Side-chain changes in a minibinder against ribosomal protein bL25

The target is large ribosomal subunit protein bL25 from Planctomycetia.

Target sequence: MSEAIKLRVETRDPAKNKGTGTRASRRMRAAGRVPAVIYGHKQAVVTISLSAIDARSMIAAASHLAELDLGGQTETVLIRDVQWDHLGREIIHVDFARVNKEELIETEVEIDFKGDAVGVGDGGLLQPVIRSLRVKCPAGSIPDSIKIDVSGLKLGEGIHIRDLQVPQGVVVEAEPELLVVHVVAPSQEVESTEGEAVQPEVIKPERKDKDAD

Starting binder sequence: SLEERLKREVLRILEEFIPYANFEEFQLNIRILKLLRRYDRTGDIEDIRYTYELALKFRDSIRRRRQ

Backbone model:
Amino acid sequence: MSEAIKLRVETRDPAKNKGTGTRASRRMRAAGRVPAVIYGHKQAVVTISLSAIDARSMIAAASHLAELDLGGQTETVLIRDVQWDHLGREIIHVDFARVNKEELIETEVEIDFKGDAVGVGDGGLLQPVIRSLRVKCPAGSIPDSIKIDVSGLKLGEGIHIRDLQVPQGVVVEAEPELLVVHVVAPSQEVESTEGEAVQPEVIKPERKDKDAD
Amino acid sequence: SLEERLKREVLRILEEFIPYANFEEFQLNIRILKLLRRYDRTGDIEDIRYTYELALKFRDSIRRRRQ
Repeated sequence: MSEAIKLRVETRDPAKNKGTGTRASRRMRAAGRVPAVIYGHKQAVVTISLSAIDARSMIAAASHLAELDLGGQTETVLIRDVQWDHLGREIIHVDFARVNKEELIETEVEIDFKGDAVGVGDGGLLQPVIRSLRVKCPAGSIPDSIKIDVSGLKLGEGIHIRDLQVPQGVVVEAEPELLVVHVVAPSQEVESTEGEAVQPEVIKPERKDKDAD
Repeated sequence: SLEERLKREVLRILEEFIPYANFEEFQLNIRILKLLRRYDRTGDIEDIRYTYELALKFRDSIRRRRQ
């Protein structure tokens, strides 16, 4: 379960900050602040700022959501867009879209294969076919991964979308018949004997041969 | 070690290209960062190899759009 990054922000009042647009934004950035907006949910756009340090921390946090502290109330938001200067050095603007934690969103989530498959112990090869899944889930409950226990997989068996155990509230947007992972026989096992094609002692194969006479 | 080289390359790719990412590429960056944290916990080379593959996909998506 990923956690929202918590950011302190300050509201901007265009009436107090005479001279909107490029000049006001440039002064803000010179003071170490990044202009941003909060929009969505058919509510008025709120203009804010956050520290440049916090904006960079937001990028590093690996979180879809932020909780913005507006000095007495908190807004839960999705990080919608991050604009950088033309050199790619400084963040110059951030767009936040309002979201409530129960709102369903679509995202892509990694699959985490757990356990050691029995078929691999028997010489098979675990072959992931799908490594990430597109899911619909509540914004506040985005799983870090979908865990799949492969320990019971035997040679020639697989796990399909319909077999997945997903967290409550998460819906996988894929056809139930799609193969996610399977255990296959390694094709190279046959090739491991080719190095001795010169002297394959085929005459002693199998028969432990009894002398049936 | 190979693992440390792969991790350095993932981080270099993210730092170089994140300023040019669109929304979908930013979502892929989040996935890559989460996989780096998985690798930091597990130390499993397969985790960092997969992470590197996604970093290349991230870079290539951005390169294709900018060209």

All structures and binding effects described here are computed predictions, and none has been measured.

1. The mutant carrying F23W and R37W is far less likely to bind than the starting design, by the model. In the binder's second helix, Phe23 rests against the target's Leu78 and Arg80, while Arg37 hydrogen-bonds to the target backbone at Ala60 and Ala61. Tryptophan may crowd the first site and cannot reproduce arginine's flexible hydrogen bonding at the second. The mutant has no reliable predicted placement, and the starting design remains the parent sequence.

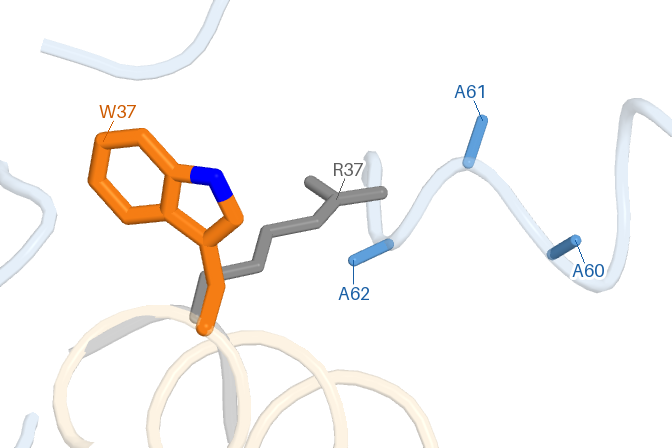
R37W near target Ala60, Ala61 and Ala62, with the old side chain gray, the new one orange and the target's residues blue. Here and below, any dashes link polar atoms that lie close in one sampled model; the description keeps to bonds found in a majority of the models.

2. L33K with K34L makes binding far less likely, by the model. Binder Leu33 touches target Ala60 and Ala62, and binder Lys34 forms a salt bridge with target Asp144. The swap would put a charge beside the alanines and a hydrocarbon beside the aspartate. Either mismatch could be responsible, and neither change is kept.

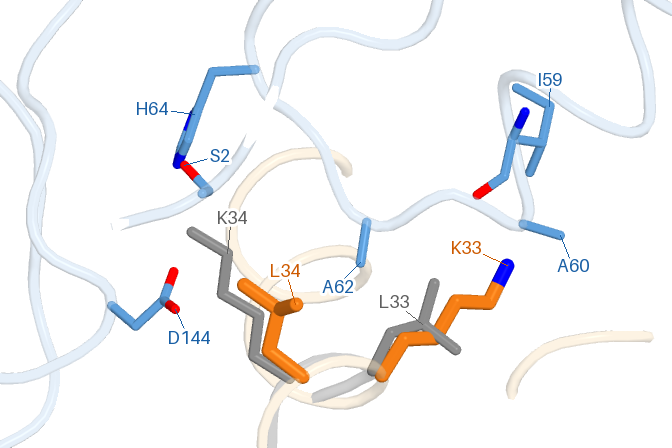
L33K and K34L with target residues including Ala60, Ala62 and Asp144.

3. With R38L, the model finds the binder far less likely to bind. In the parent sequence, Arg38 lies against target Asp112 and pairs with its negative charge. Leucine is shorter and uncharged, so this single change suggests that the site needs a long polar or basic side chain. Arg38 stays.

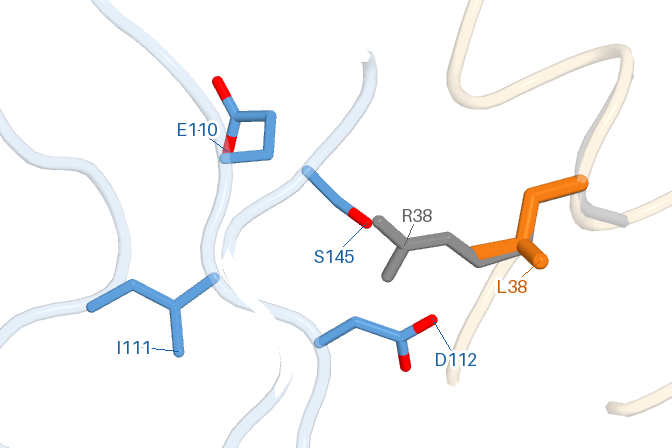
R38L beside target Glu110, Ile111, Asp112 and Ser145.

4. F26W and N29L together leave the binder far less likely to bind, by the model. Binder Phe26 sits against the hydrophobic target residues Ile59 and Ile79, whereas binder Asn29 only grazes Ile59. The larger tryptophan ring may not fit where phenylalanine does, although its effect cannot be separated from the leucine's. The parent sequence stands.

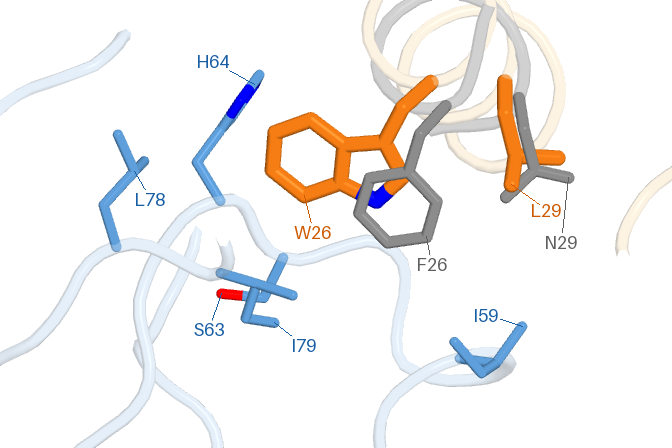
F26W and N29L with target residues including Ile59, His64 and Ile79.

5. By the model, combining I30N with R31W makes binding far less likely. Binder Ile30 lies against target Ala62 and His64, and binder Arg31 forms salt bridges with target Glu108 and Glu110. Asparagine offers less nonpolar surface, and tryptophan has no charge for the glutamates. Either loss could matter, and both changes are dropped.

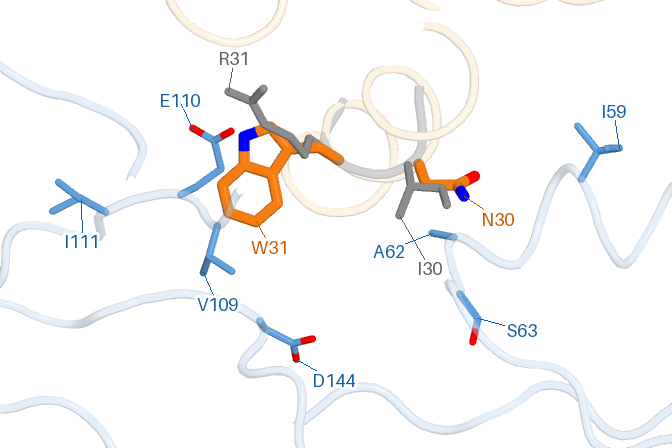
I30N and R31W with target residues including Ala62, Ser63 and Glu110.

6. The R31K and R37M mutant is far less likely to bind, according to the model, and is set aside. Lysine keeps the charge at binder position 31, but may span target Glu108 and Glu110 less well than arginine's broad guanidinium group. Methionine at binder position 37 cannot donate side-chain hydrogen bonds to the target backbone. The pair does not tell us whether lysine alone would be tolerated.

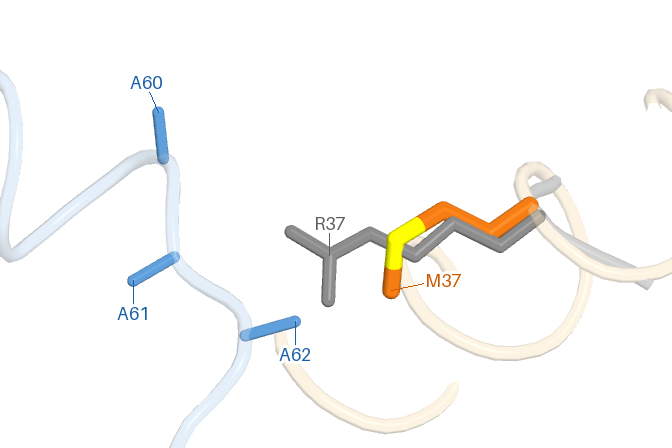
R37M beside target Ala60, Ala61 and Ala62.

7. Y50Q makes the binder far less likely to bind, by the model. Tyr50, in the binder's third helix, hydrogen-bonds to target Glu110 and leans on target Arg131. Glutamine can also donate a hydrogen bond, so polarity alone seems insufficient, and reach or contact surface probably matters too. The parent sequence is unchanged.

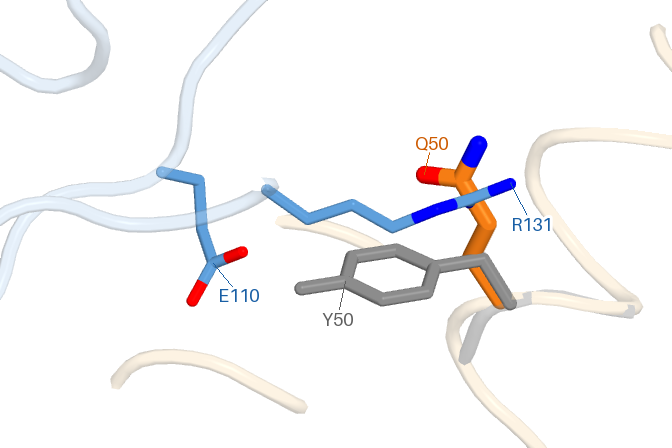
Y50Q beside target Glu110 and Arg131.

8. For Q27I with L33M, the model rates binding far less likely. Binder Gln27 hydrogen-bonds to target His64, which an isoleucine side chain cannot do. Methionine keeps binder position 33 nonpolar but is longer than the leucine that meets target Ala60 and Ala62. The lost bond, the added length or both may be at fault, and neither change is retained.

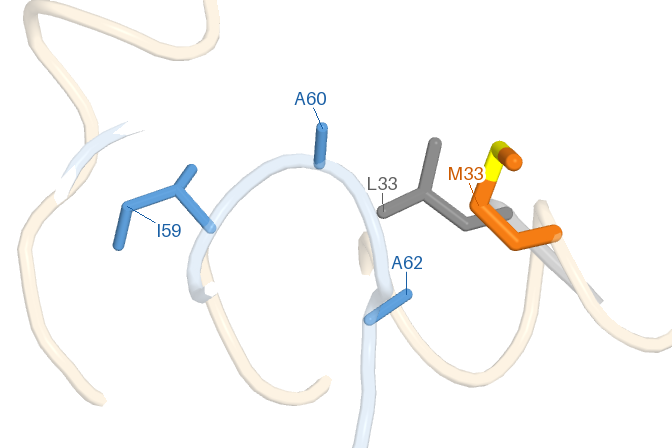
L33M beside target Ile59, Ala60 and Ala62.

9. The F23N mutant is far less likely to bind, by the model. The ring of binder Phe23 covers parts of target Leu78 and Arg80, and a small polar amide is probably a poor replacement for that surface. The earlier tryptophan mutant is consistent with a preference for phenylalanine, though it carries a second change. Phe23 is kept.

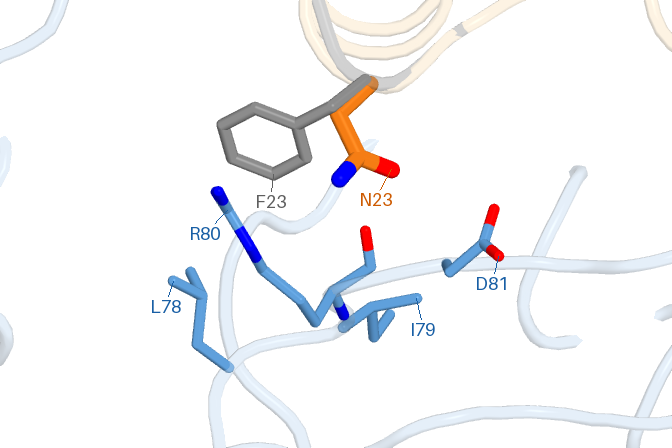
F23N beside target Leu78, Ile79, Arg80 and Asp81.

10. Pairing Q27I with R38L leaves binding far less likely in the model, so the parent sequence stays. The binder gives up the groups that hydrogen-bond to target His64 and pair with target Asp112. Since R38L is already very damaging alone, this mutant says little about Q27I.

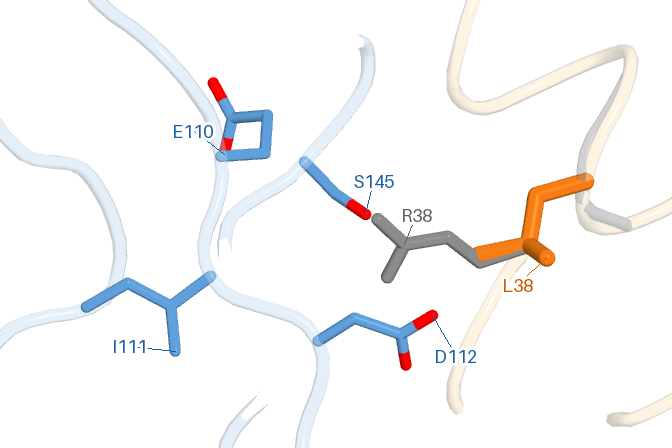
R38L with target Glu110, Ile111, Asp112 and Ser145.

11. The L33V mutant is more likely to bind, by the model, and becomes the parent sequence. Binder Leu33 touches target Ala60 and Ala62, while valine keeps only Ala62. Binder Lys34 also stops touching Ala62, and binder Arg37 loses its hydrogen bond to the Ala60 backbone. These losses do not explain the gain, though a compact side chain may sit more comfortably against this surface.

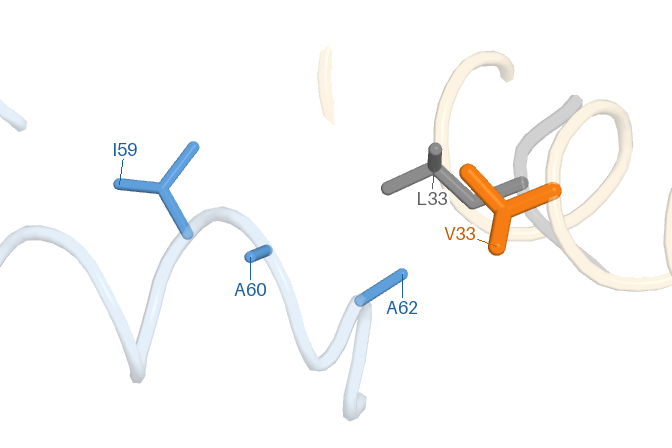
L33V beside target Ile59, Ala60 and Ala62.

12. With R38Y and R65D, the binder is far less likely to bind than the new parent sequence, by the model. In that parent, Arg38 touches target Asp112 and hydrogen-bonds to the backbone of target Ile111, while binder Arg65 makes no lasting contact. Given the R38L result, losing Arg38 is the likelier cause, although R65D may contribute. Both changes are discarded.

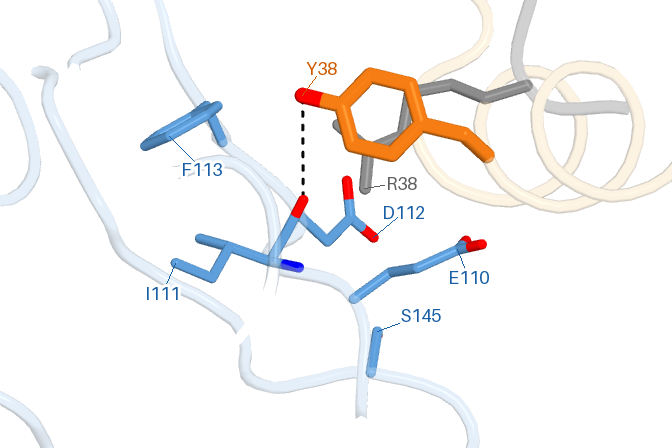
R38Y with target residues including Ile111, Asp112 and Phe113.

13. Y50S plus R63L gives a mutant that the model finds far less likely to bind. Binder Tyr50 reaches target Glu110 and Arg131, whereas binder Arg63 has no stable partner on the target. Serine keeps a hydroxyl but probably holds it too far from Glu110, which would fit the glutamine result. An effect of R63L cannot be excluded, and neither change is kept.

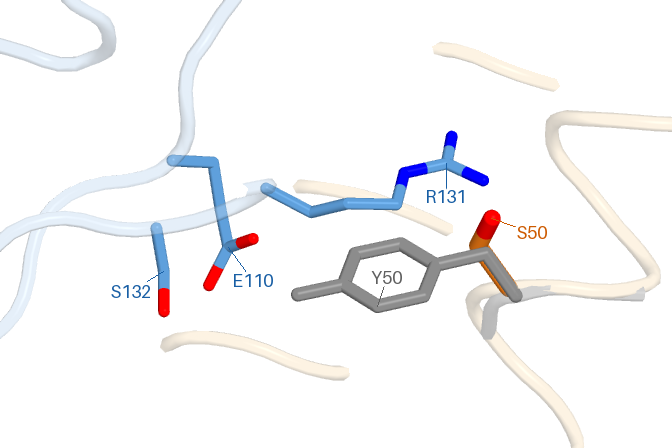
Y50S beside target Glu110, Arg131 and Ser132.

14. R49K with Y50R makes binding more likely, by the model, and both changes enter the parent sequence. Binder Arg50 replaces tyrosine's hydrogen bond to target Glu110 with a salt bridge, and lies against target Arg131 despite their like charges. Binder Lys49 pairs with target Glu201, where Arg49 has no lasting contact. The binder also shifts: its Tyr52 meets target Ile203, its Arg38 loses the bond to target Ile111, and its Arg41 is no longer close to the like-charged target Lys114. Better charge matching may explain the gain, but neither change can be credited alone.

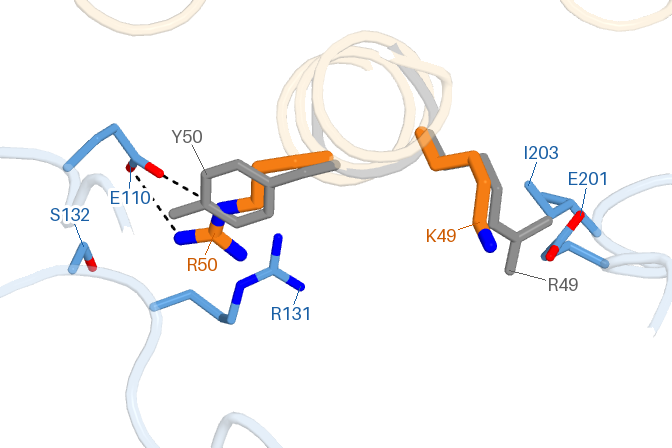
R49K and Y50R with target residues including Glu110, Arg131 and Glu201.

15. By the model, the L11E and N29Y mutant is more likely to bind, and both changes are carried forward. Binder Asn29 only brushes target Ile59 and Ala62, whereas tyrosine settles against both and hydrogen-bonds to the Ile59 backbone. Position 11, in the binder's first helix, has no consistent target contact before or after, and binder Tyr52 loses touch with target Ile203. The new tyrosine offers the more direct explanation, but it is not tested apart from L11E.

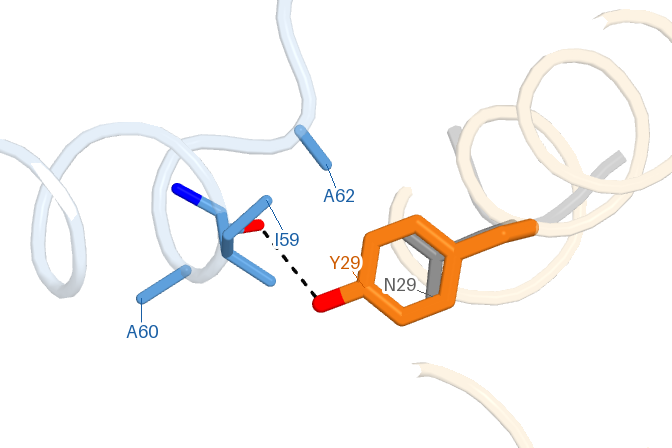
N29Y beside target Ile59, Ala60 and Ala62.

16. V33Y leaves the binder less likely to bind, by the model. Tyrosine keeps the contact with target Ala62 and adds a hydrogen bond to the backbone of target Ala60, while binder Ile30 gains contact with target Ser63. However, binder Arg37, which again bonds to Ala60 in this parent sequence, loses that bond. The bulky ring may simply displace a useful neighbor, and Val33 is retained.

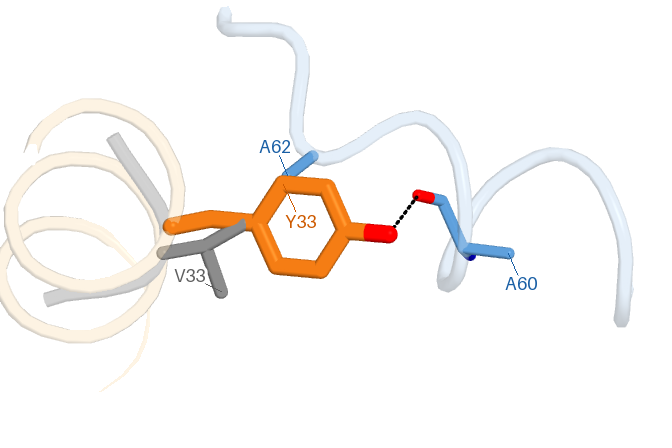
V33Y beside target Ala60 and Ala62.

The best design of the series is mutant 15, which carries L11E, N29Y, L33V, R49K and Y50R. By the model it is far more likely to bind than the starting design, and its interface is predicted with confidence.

Final binder sequence: SLEERLKREVERILEEFIPYANFEEFQLYIRIVKLLRRYDRTGDIEDIKRTYELALKFRDSIRRRRQ

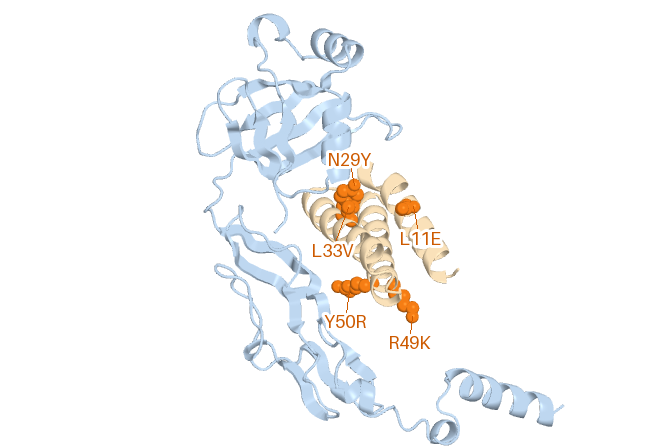
The whole final complex, with the target pale blue, the binder pale orange and the side chains that differ from the start as orange spheres.

For this target, the predictions favor an interface carried mainly by the binder's second helix, with a largely nonpolar patch beside a basic one. In the first, binder Phe23 meets target Arg80, Phe26 covers target Ile59 and Ile79, and Ile30 and a compact Val33 meet target Ala62. Binder Tyr29 adds an aromatic surface and a backbone hydrogen bond at target Ile59. Binder Gln27 and Arg37 supply hydrogen bonds, to target His64 and to the target backbone at Ala60 and Ala61 respectively. From the first helix, Pro19 rests on target Trp84 and Gly88, though no mutant tests it.

Opposite the target's acidic residues, the predictions favor long, positively charged side chains: binder Arg31 for target Glu108 and Glu110, Lys34 for target Asp144, Arg38 for target Asp112, and Arg50 for target Glu110. Single changes argue against asparagine at binder position 23, tyrosine at 33, leucine at 38 and glutamine at 50. Paired changes suggest, less firmly, avoiding tryptophan in place of the interface phenylalanines, serine at 50, and the removal of charge or hydrogen-bonding groups at 27, 31, 34 and 37.